# Shaping a minibinder for an ArsR family regulator

The target is an ArsR family transcriptional regulator from Actinomycetes, or possibly one domain of it, and the binder is a helical protein of 87 residues. Every structure and outcome here is computed, with nothing measured at the bench.

Target sequence: MTLLHPARDQIELVDVLAALGHPVRARIVRGLASGEERFCGSLLPGVPKSTLTHHWRVLRESGVIRQRPEGRKLYITLRRADLDARFPGLLDLFLSEPPPPMPTAPEDHPAEADHH

Starting binder: IQEVVEKAIRGELSEAELKEILEGWTPDETDSLYFYVQAVMDDLALEHRRRGGASSEARRRYYREDRRLRRLARNVDRLGREIRRAR

The binder lays its third helix across the target. Its Phe35 and Tyr36 meet largely hydrophobic surfaces, while its Glu29, Asp31, Asp42 and Asp43 form salt bridges with target arginines and a lysine. The binder's N-terminus and Trp25 rest against the target loop containing Gly71 and Arg72.

Each design adds one mutation to the running best, initially this starting binder.

## 1. Ser32→Tyr

Problem: Would Ser32→Tyr strengthen the binder's grip on the target?

Solution: No, the predicted grip is far weaker. Ser32, in the third helix, sits against target Lys73. With tyrosine, the binder can no longer be placed reliably, so its new contacts are unknown. The ring may simply be too large.

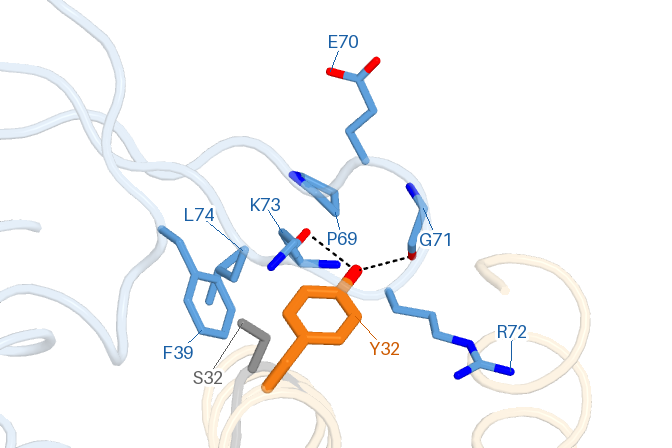
Ser32→Tyr near target Phe39, Arg72, Lys73 and Leu74, with the old side chain gray, the new one orange and target residues blue. Only one of the repeated predictions is pictured each time, with dashes for its possible hydrogen bonds; the text counts only contacts that most of the models share.

## 2. Gly24→Ser

Problem: Does Gly24→Ser strengthen binding?

Solution: No, predicted binding stays about the same. Gly24, in the second helix, hydrogen bonds to target Arg72 through its backbone. Serine only grazes that arginine, suggesting the bond contributes little. Glycine stays.

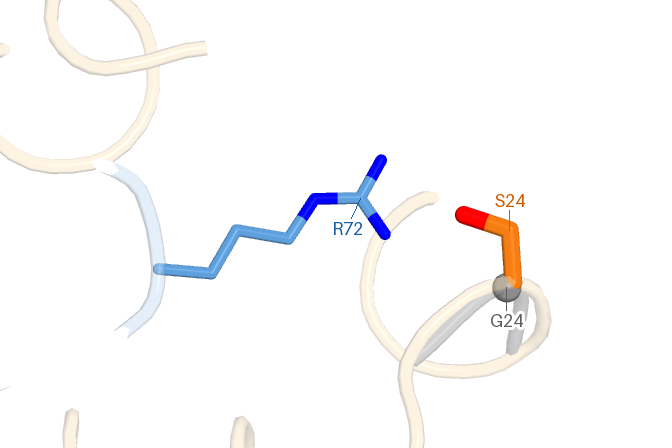
Gly24→Ser beside target Arg72.

## 3. Phe35→Ile

Problem: Would Phe35→Ile be preferred over the running best?

Solution: No, the running best is predicted to bind better. Phenylalanine nestles among target Cys40, Lys49, Leu52 and Trp56. Isoleucine gains target Leu74 but loses Lys49 and Leu52, so the shorter, branched side chain probably fills this pocket less well.

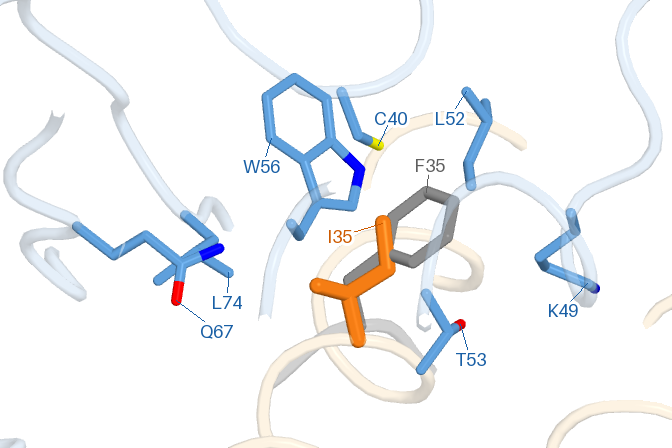
Phe35→Ile among target Cys40, Lys49, Leu52, Trp56 and Leu74.

## 4. Ala39→Glu

Problem: Does Ala39→Glu enhance binding?

Solution: No, it sharply reduces predicted binding. Ala39, in the third helix, touches target Leu3 and makes a backbone hydrogen bond to target Arg60. Glutamate forms a salt bridge with that arginine and a hydrogen bond with target Gln67.

Elsewhere, the binder's N-terminus gains contacts, but its Asp42 loses a bridge to target Arg60 and its Gly24 loses the bond to target Arg72. The larger, charged side chain may compete for the arginine and shift the fit.

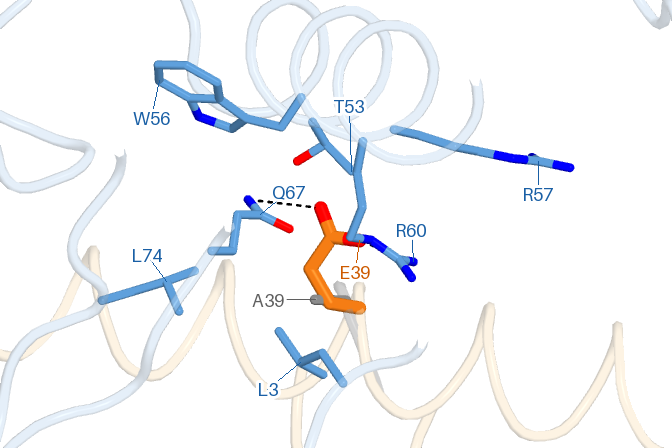
Ala39→Glu near target Leu3, Arg60 and Gln67.

## 5. Phe35→Trp

Problem: Does Phe35→Trp hurt binding?

Solution: No, it is predicted to be essentially neutral. Tryptophan keeps phenylalanine's partners, adds target Gly41 and Thr53, and hydrogen bonds to the backbone of target Lys49. The pocket seems to accept either aromatic, though binder Asp42 now approaches the like-charged target Glu61, perhaps offsetting the gains. Phenylalanine stays.

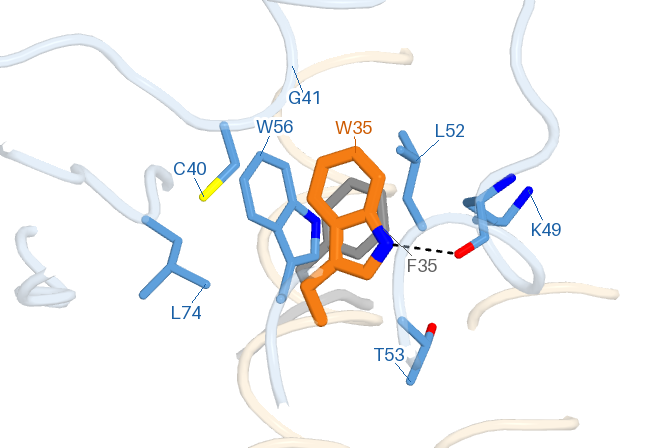
Phe35→Trp among target Gly41, Lys49, Thr53 and Trp56.

## 6. Ser32→Lys

Problem: Is Ser32→Lys predicted to strengthen or weaken binding?

Solution: It is predicted to weaken it greatly. Serine's contact with target Lys73 gives way to a complex too uncertain to interpret. A long, positive side chain plausibly suffers both crowding and repulsion beside that lysine.

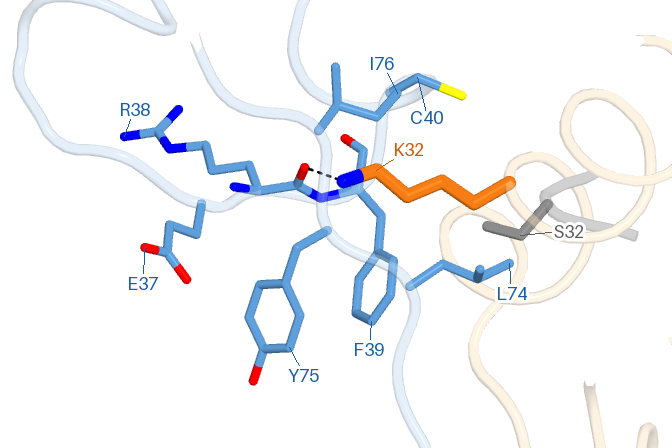
Ser32→Lys with target Arg38, Phe39, Cys40 and Leu74.

## 7. Asp42→His

Problem: Would Asp42→His tighten the binder's hold?

Solution: No, modelled binding stays roughly where it was. This third-helix aspartate forms salt bridges with target Arg57 and Arg60. Histidine instead hydrogen bonds to target Arg57 and Glu61, apparently an even trade. Aspartate stays.

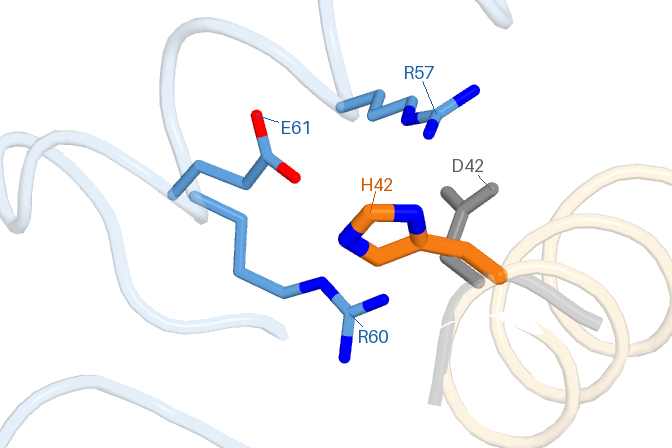
Asp42→His near target Arg57, Arg60 and Glu61.

## 8. Ile1→Met

Problem: Does Ile1→Met strengthen binding?

Solution: Yes, predicted binding strengthens, and this design becomes the running best. At the binder's N-terminus, both side chains lie against target Gly71 and Arg72, while binder Ser32 now also touches target Leu74. Flexible methionine may settle more easily against the loop, though the contacts offer little explanation.

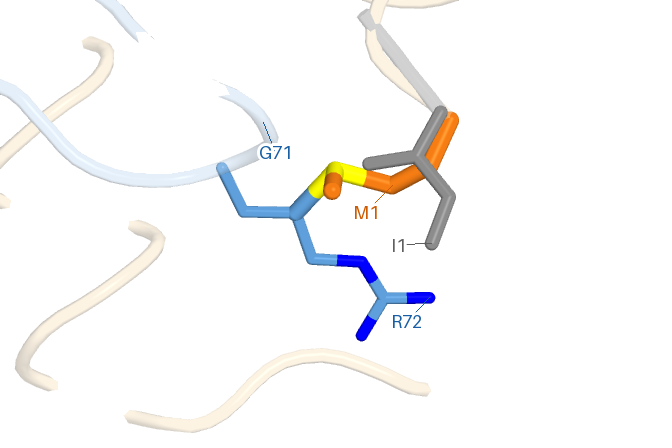
Ile1→Met beside target Gly71 and Arg72.

## 9. Arg84→Trp

Problem: Would Arg84→Trp be preferred over the running best?

Solution: No, neither is predicted to bind better. Arg84, in the fourth helix, holds a positive charge near target Lys49. Tryptophan removes that charge but finds no lasting contact, suggesting the repulsion is mild. Arginine stays.

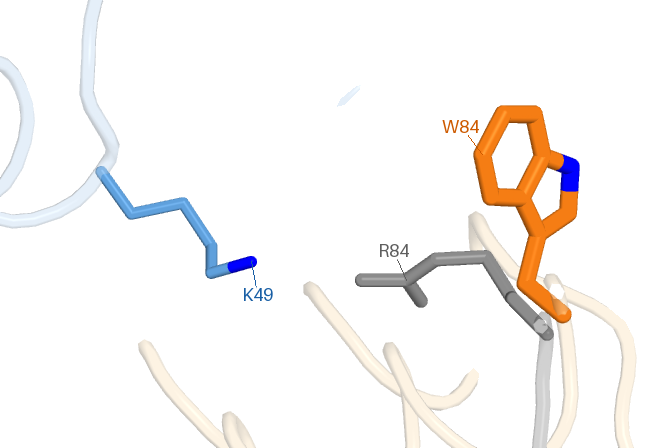
Arg84→Trp with target Lys49.

## 10. Glu6→Tyr

Problem: Does Glu6→Tyr enhance binding?

Solution: No, computed binding is essentially unaltered. In the running best, this first-helix glutamate only brushes the target's Met1, and tyrosine does the same. Glutamate stays.

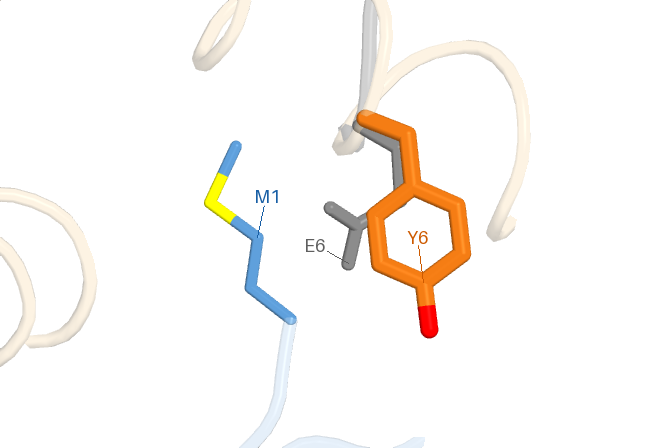
Glu6→Tyr near target Met1.

## 11. Gly24→Asp

Problem: Does Gly24→Asp harm binding?

Solution: No, its predicted effect is about neutral. Aspartate preserves glycine's backbone hydrogen bond to target Arg72, and its charge finds no partner. Glycine again stays.

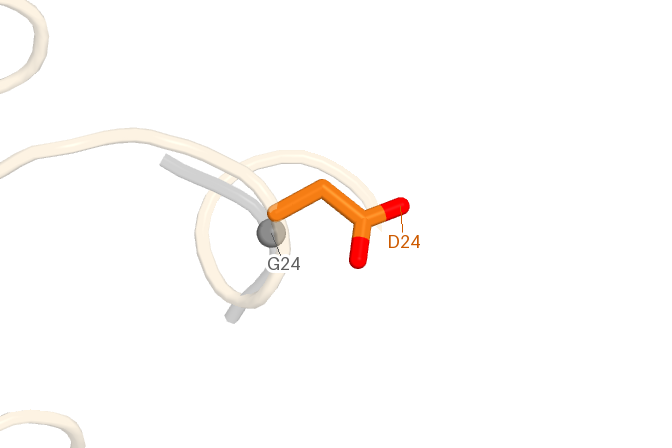
Gly24→Asp, with no target residue close enough to draw.

## 12. Tyr36→Trp

Problem: Is Tyr36→Trp predicted to strengthen or weaken binding?

Solution: It is predicted to weaken it. From the third helix, tyrosine spans target Leu3, Pro69 and Leu74. Tryptophan retains only Pro69, and binder Val40 loses touch with target Met1. The bulkier ring probably fits this surface poorly.

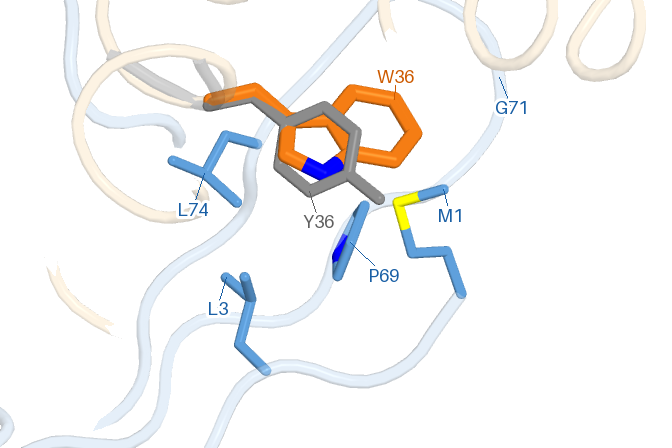
Tyr36→Trp among target Met1, Leu3, Pro69 and Leu74.

## 13. Asp28→Ile

Problem: Would Asp28→Ile strengthen the binder's grip?

Solution: No, the predicted grip stays roughly as it was. Early in the third helix, either side chain leans on target Phe39, and the more hydrophobic one picks up no new partner. Aspartate stays.

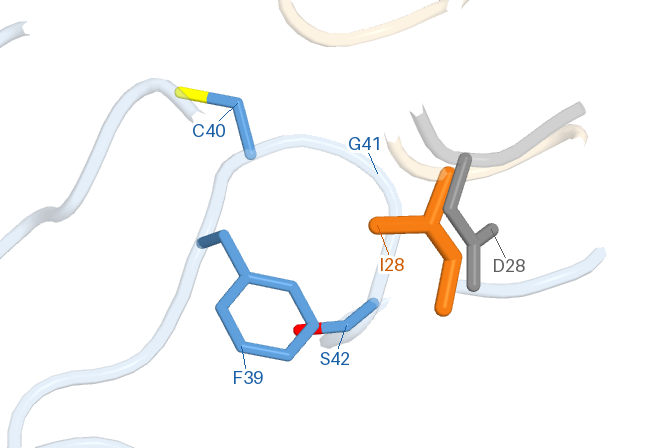
Asp28→Ile near target Phe39 and Gly41.

## 14. Tyr34→Leu

Problem: Does Tyr34→Leu strengthen binding?

Solution: No, predicted binding gets weaker. Both side chains reach target Lys49 from the third helix. With leucine, however, binder Asp77 stops resting against that lysine, and binder Ala39 loses its backbone bond to target Arg60. The broad ring may help position the lysine and seat the helix.

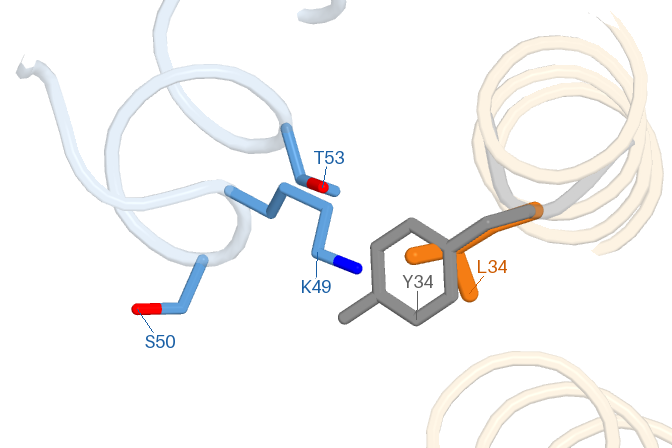
Tyr34→Leu near target Lys49, Ser50 and Thr53.

## 15. Gln2→Leu

Problem: Would Gln2→Leu be preferred over the running best?

Solution: No, neither has a predicted edge. Glutamine, at the start of the first helix, touches target Gly71, whereas leucine makes no consistent contact. That touch appears dispensable, but glutamine stays.

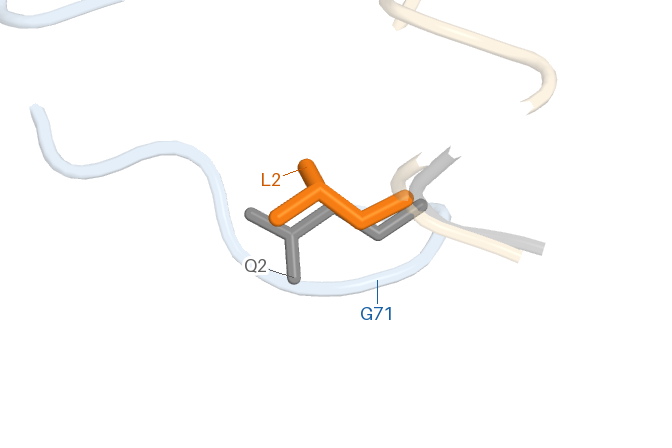
Gln2→Leu with target Gly71.

## 16. Phe35→Pro

Problem: Does Phe35→Pro enhance binding?

Solution: No, it reduces predicted binding. Proline touches target Cys40 and Leu74 but gives up Lys49, Leu52 and Trp56. Binder Ala39, Asp43 and Asp77 also lose contacts, although binder Gln2 gains a backbone bond to target Gly71. Like isoleucine, proline probably underfills the pocket, and it may distort the helix too.

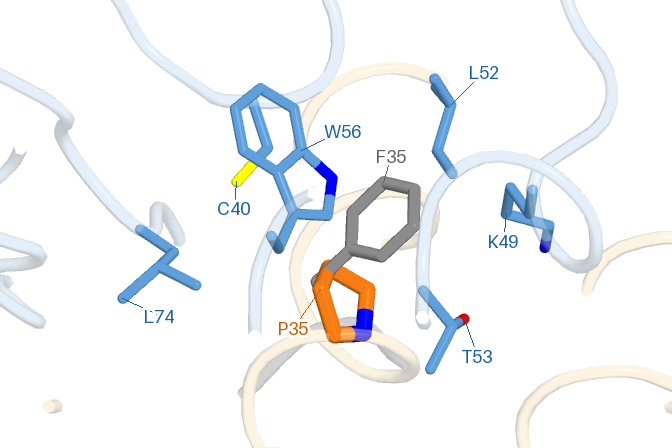
Phe35→Pro among target Cys40, Leu52, Trp56 and Leu74.

## 17. Ser32→Asp

Problem: Does Ser32→Asp hurt binding?

Solution: No, it is predicted to help, and it joins Ile1→Met in the running best. Serine touches target Lys73 and Leu74 and hydrogen bonds to the latter's backbone. Aspartate keeps all this and adds a bond to the backbone of target Gly41. Unlike tyrosine or lysine, it is short and negative, which likely suits a tight site beside a positive charge.

The predicted gain comes despite costs along the helix. Binder Ala39 loses its hydrogen bond, and Asp43 its salt bridge, to target Arg60, while binder Asp42 loses its bridge to target Arg57 and nears target Glu61.

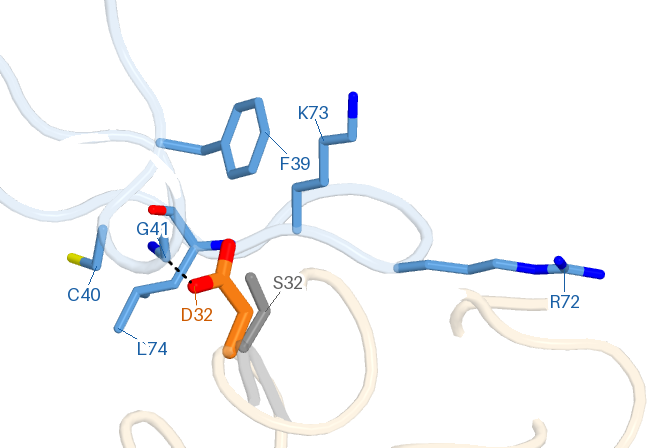
Ser32→Asp among target Gly41, Lys73 and Leu74.

## 18. Trp25→Tyr

Problem: Is Trp25→Tyr predicted to strengthen or weaken binding?

Solution: It is predicted to strengthen it, and the mutation is kept. In the loop before the third helix, either ring lies against target Arg72. Binder Met1 now reaches target Lys73 and Leu74 and bonds backbone to backbone with target Gly71, although binder Asp43 eases off target Leu3 and binder Asp77 off target Lys49. The smaller ring may let the N-terminus tuck in closer.

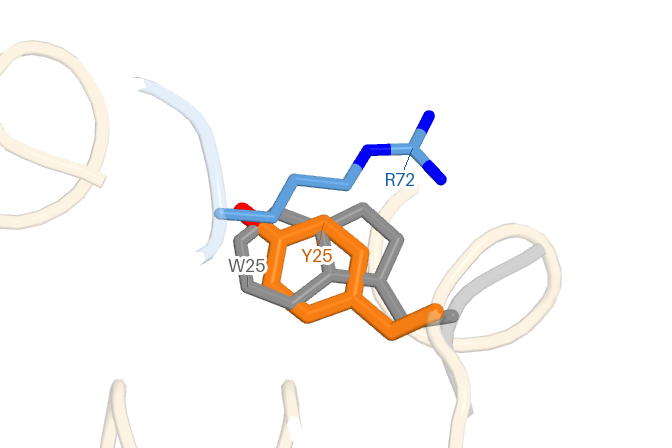
Trp25→Tyr beside target Arg72.

## What this target wants

The overall best design is Ile1→Met/Trp25→Tyr/Ser32→Asp. It is predicted to bind far better than the start, with a confidently modelled interface.

Final binder: MQEVVEKAIRGELSEAELKEILEGYTPDETDDLYFYVQAVMDDLALEHRRRGGASSEARRRYYREDRRLRRLARNVDRLGREIRRAR

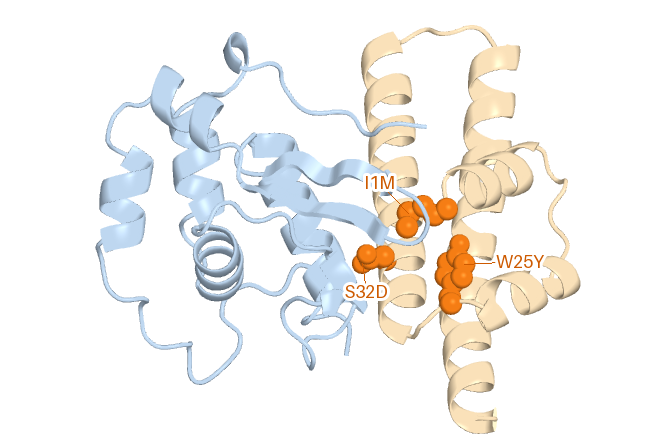
The final complex, with the target pale blue, the binder pale orange and the mutated side chains as orange spheres.

The predictions favor an interface carried by aromatics on the binder's third helix: phenylalanine or tryptophan at 35 for the pocket around target Trp56, tyrosine at 34 against target Lys49, and tyrosine at 36 across target Leu3, Pro69 and Leu74. They also favor aspartate at binder position 32 to hydrogen bond with the target backbone, a small alanine at 39, and methionine at 1 with tyrosine at 25 against the target's Arg72 loop. Surrounding acidic residues complement the target's positive charges.

The changes to avoid, by these predictions, are bulk or positive charge at binder position 32, glutamate at 39, smaller nonaromatic residues at 34 or 35, and tryptophan at 36. The mutations tried at binder positions 2, 6, 24, 28, 42 and 84 make little predicted difference.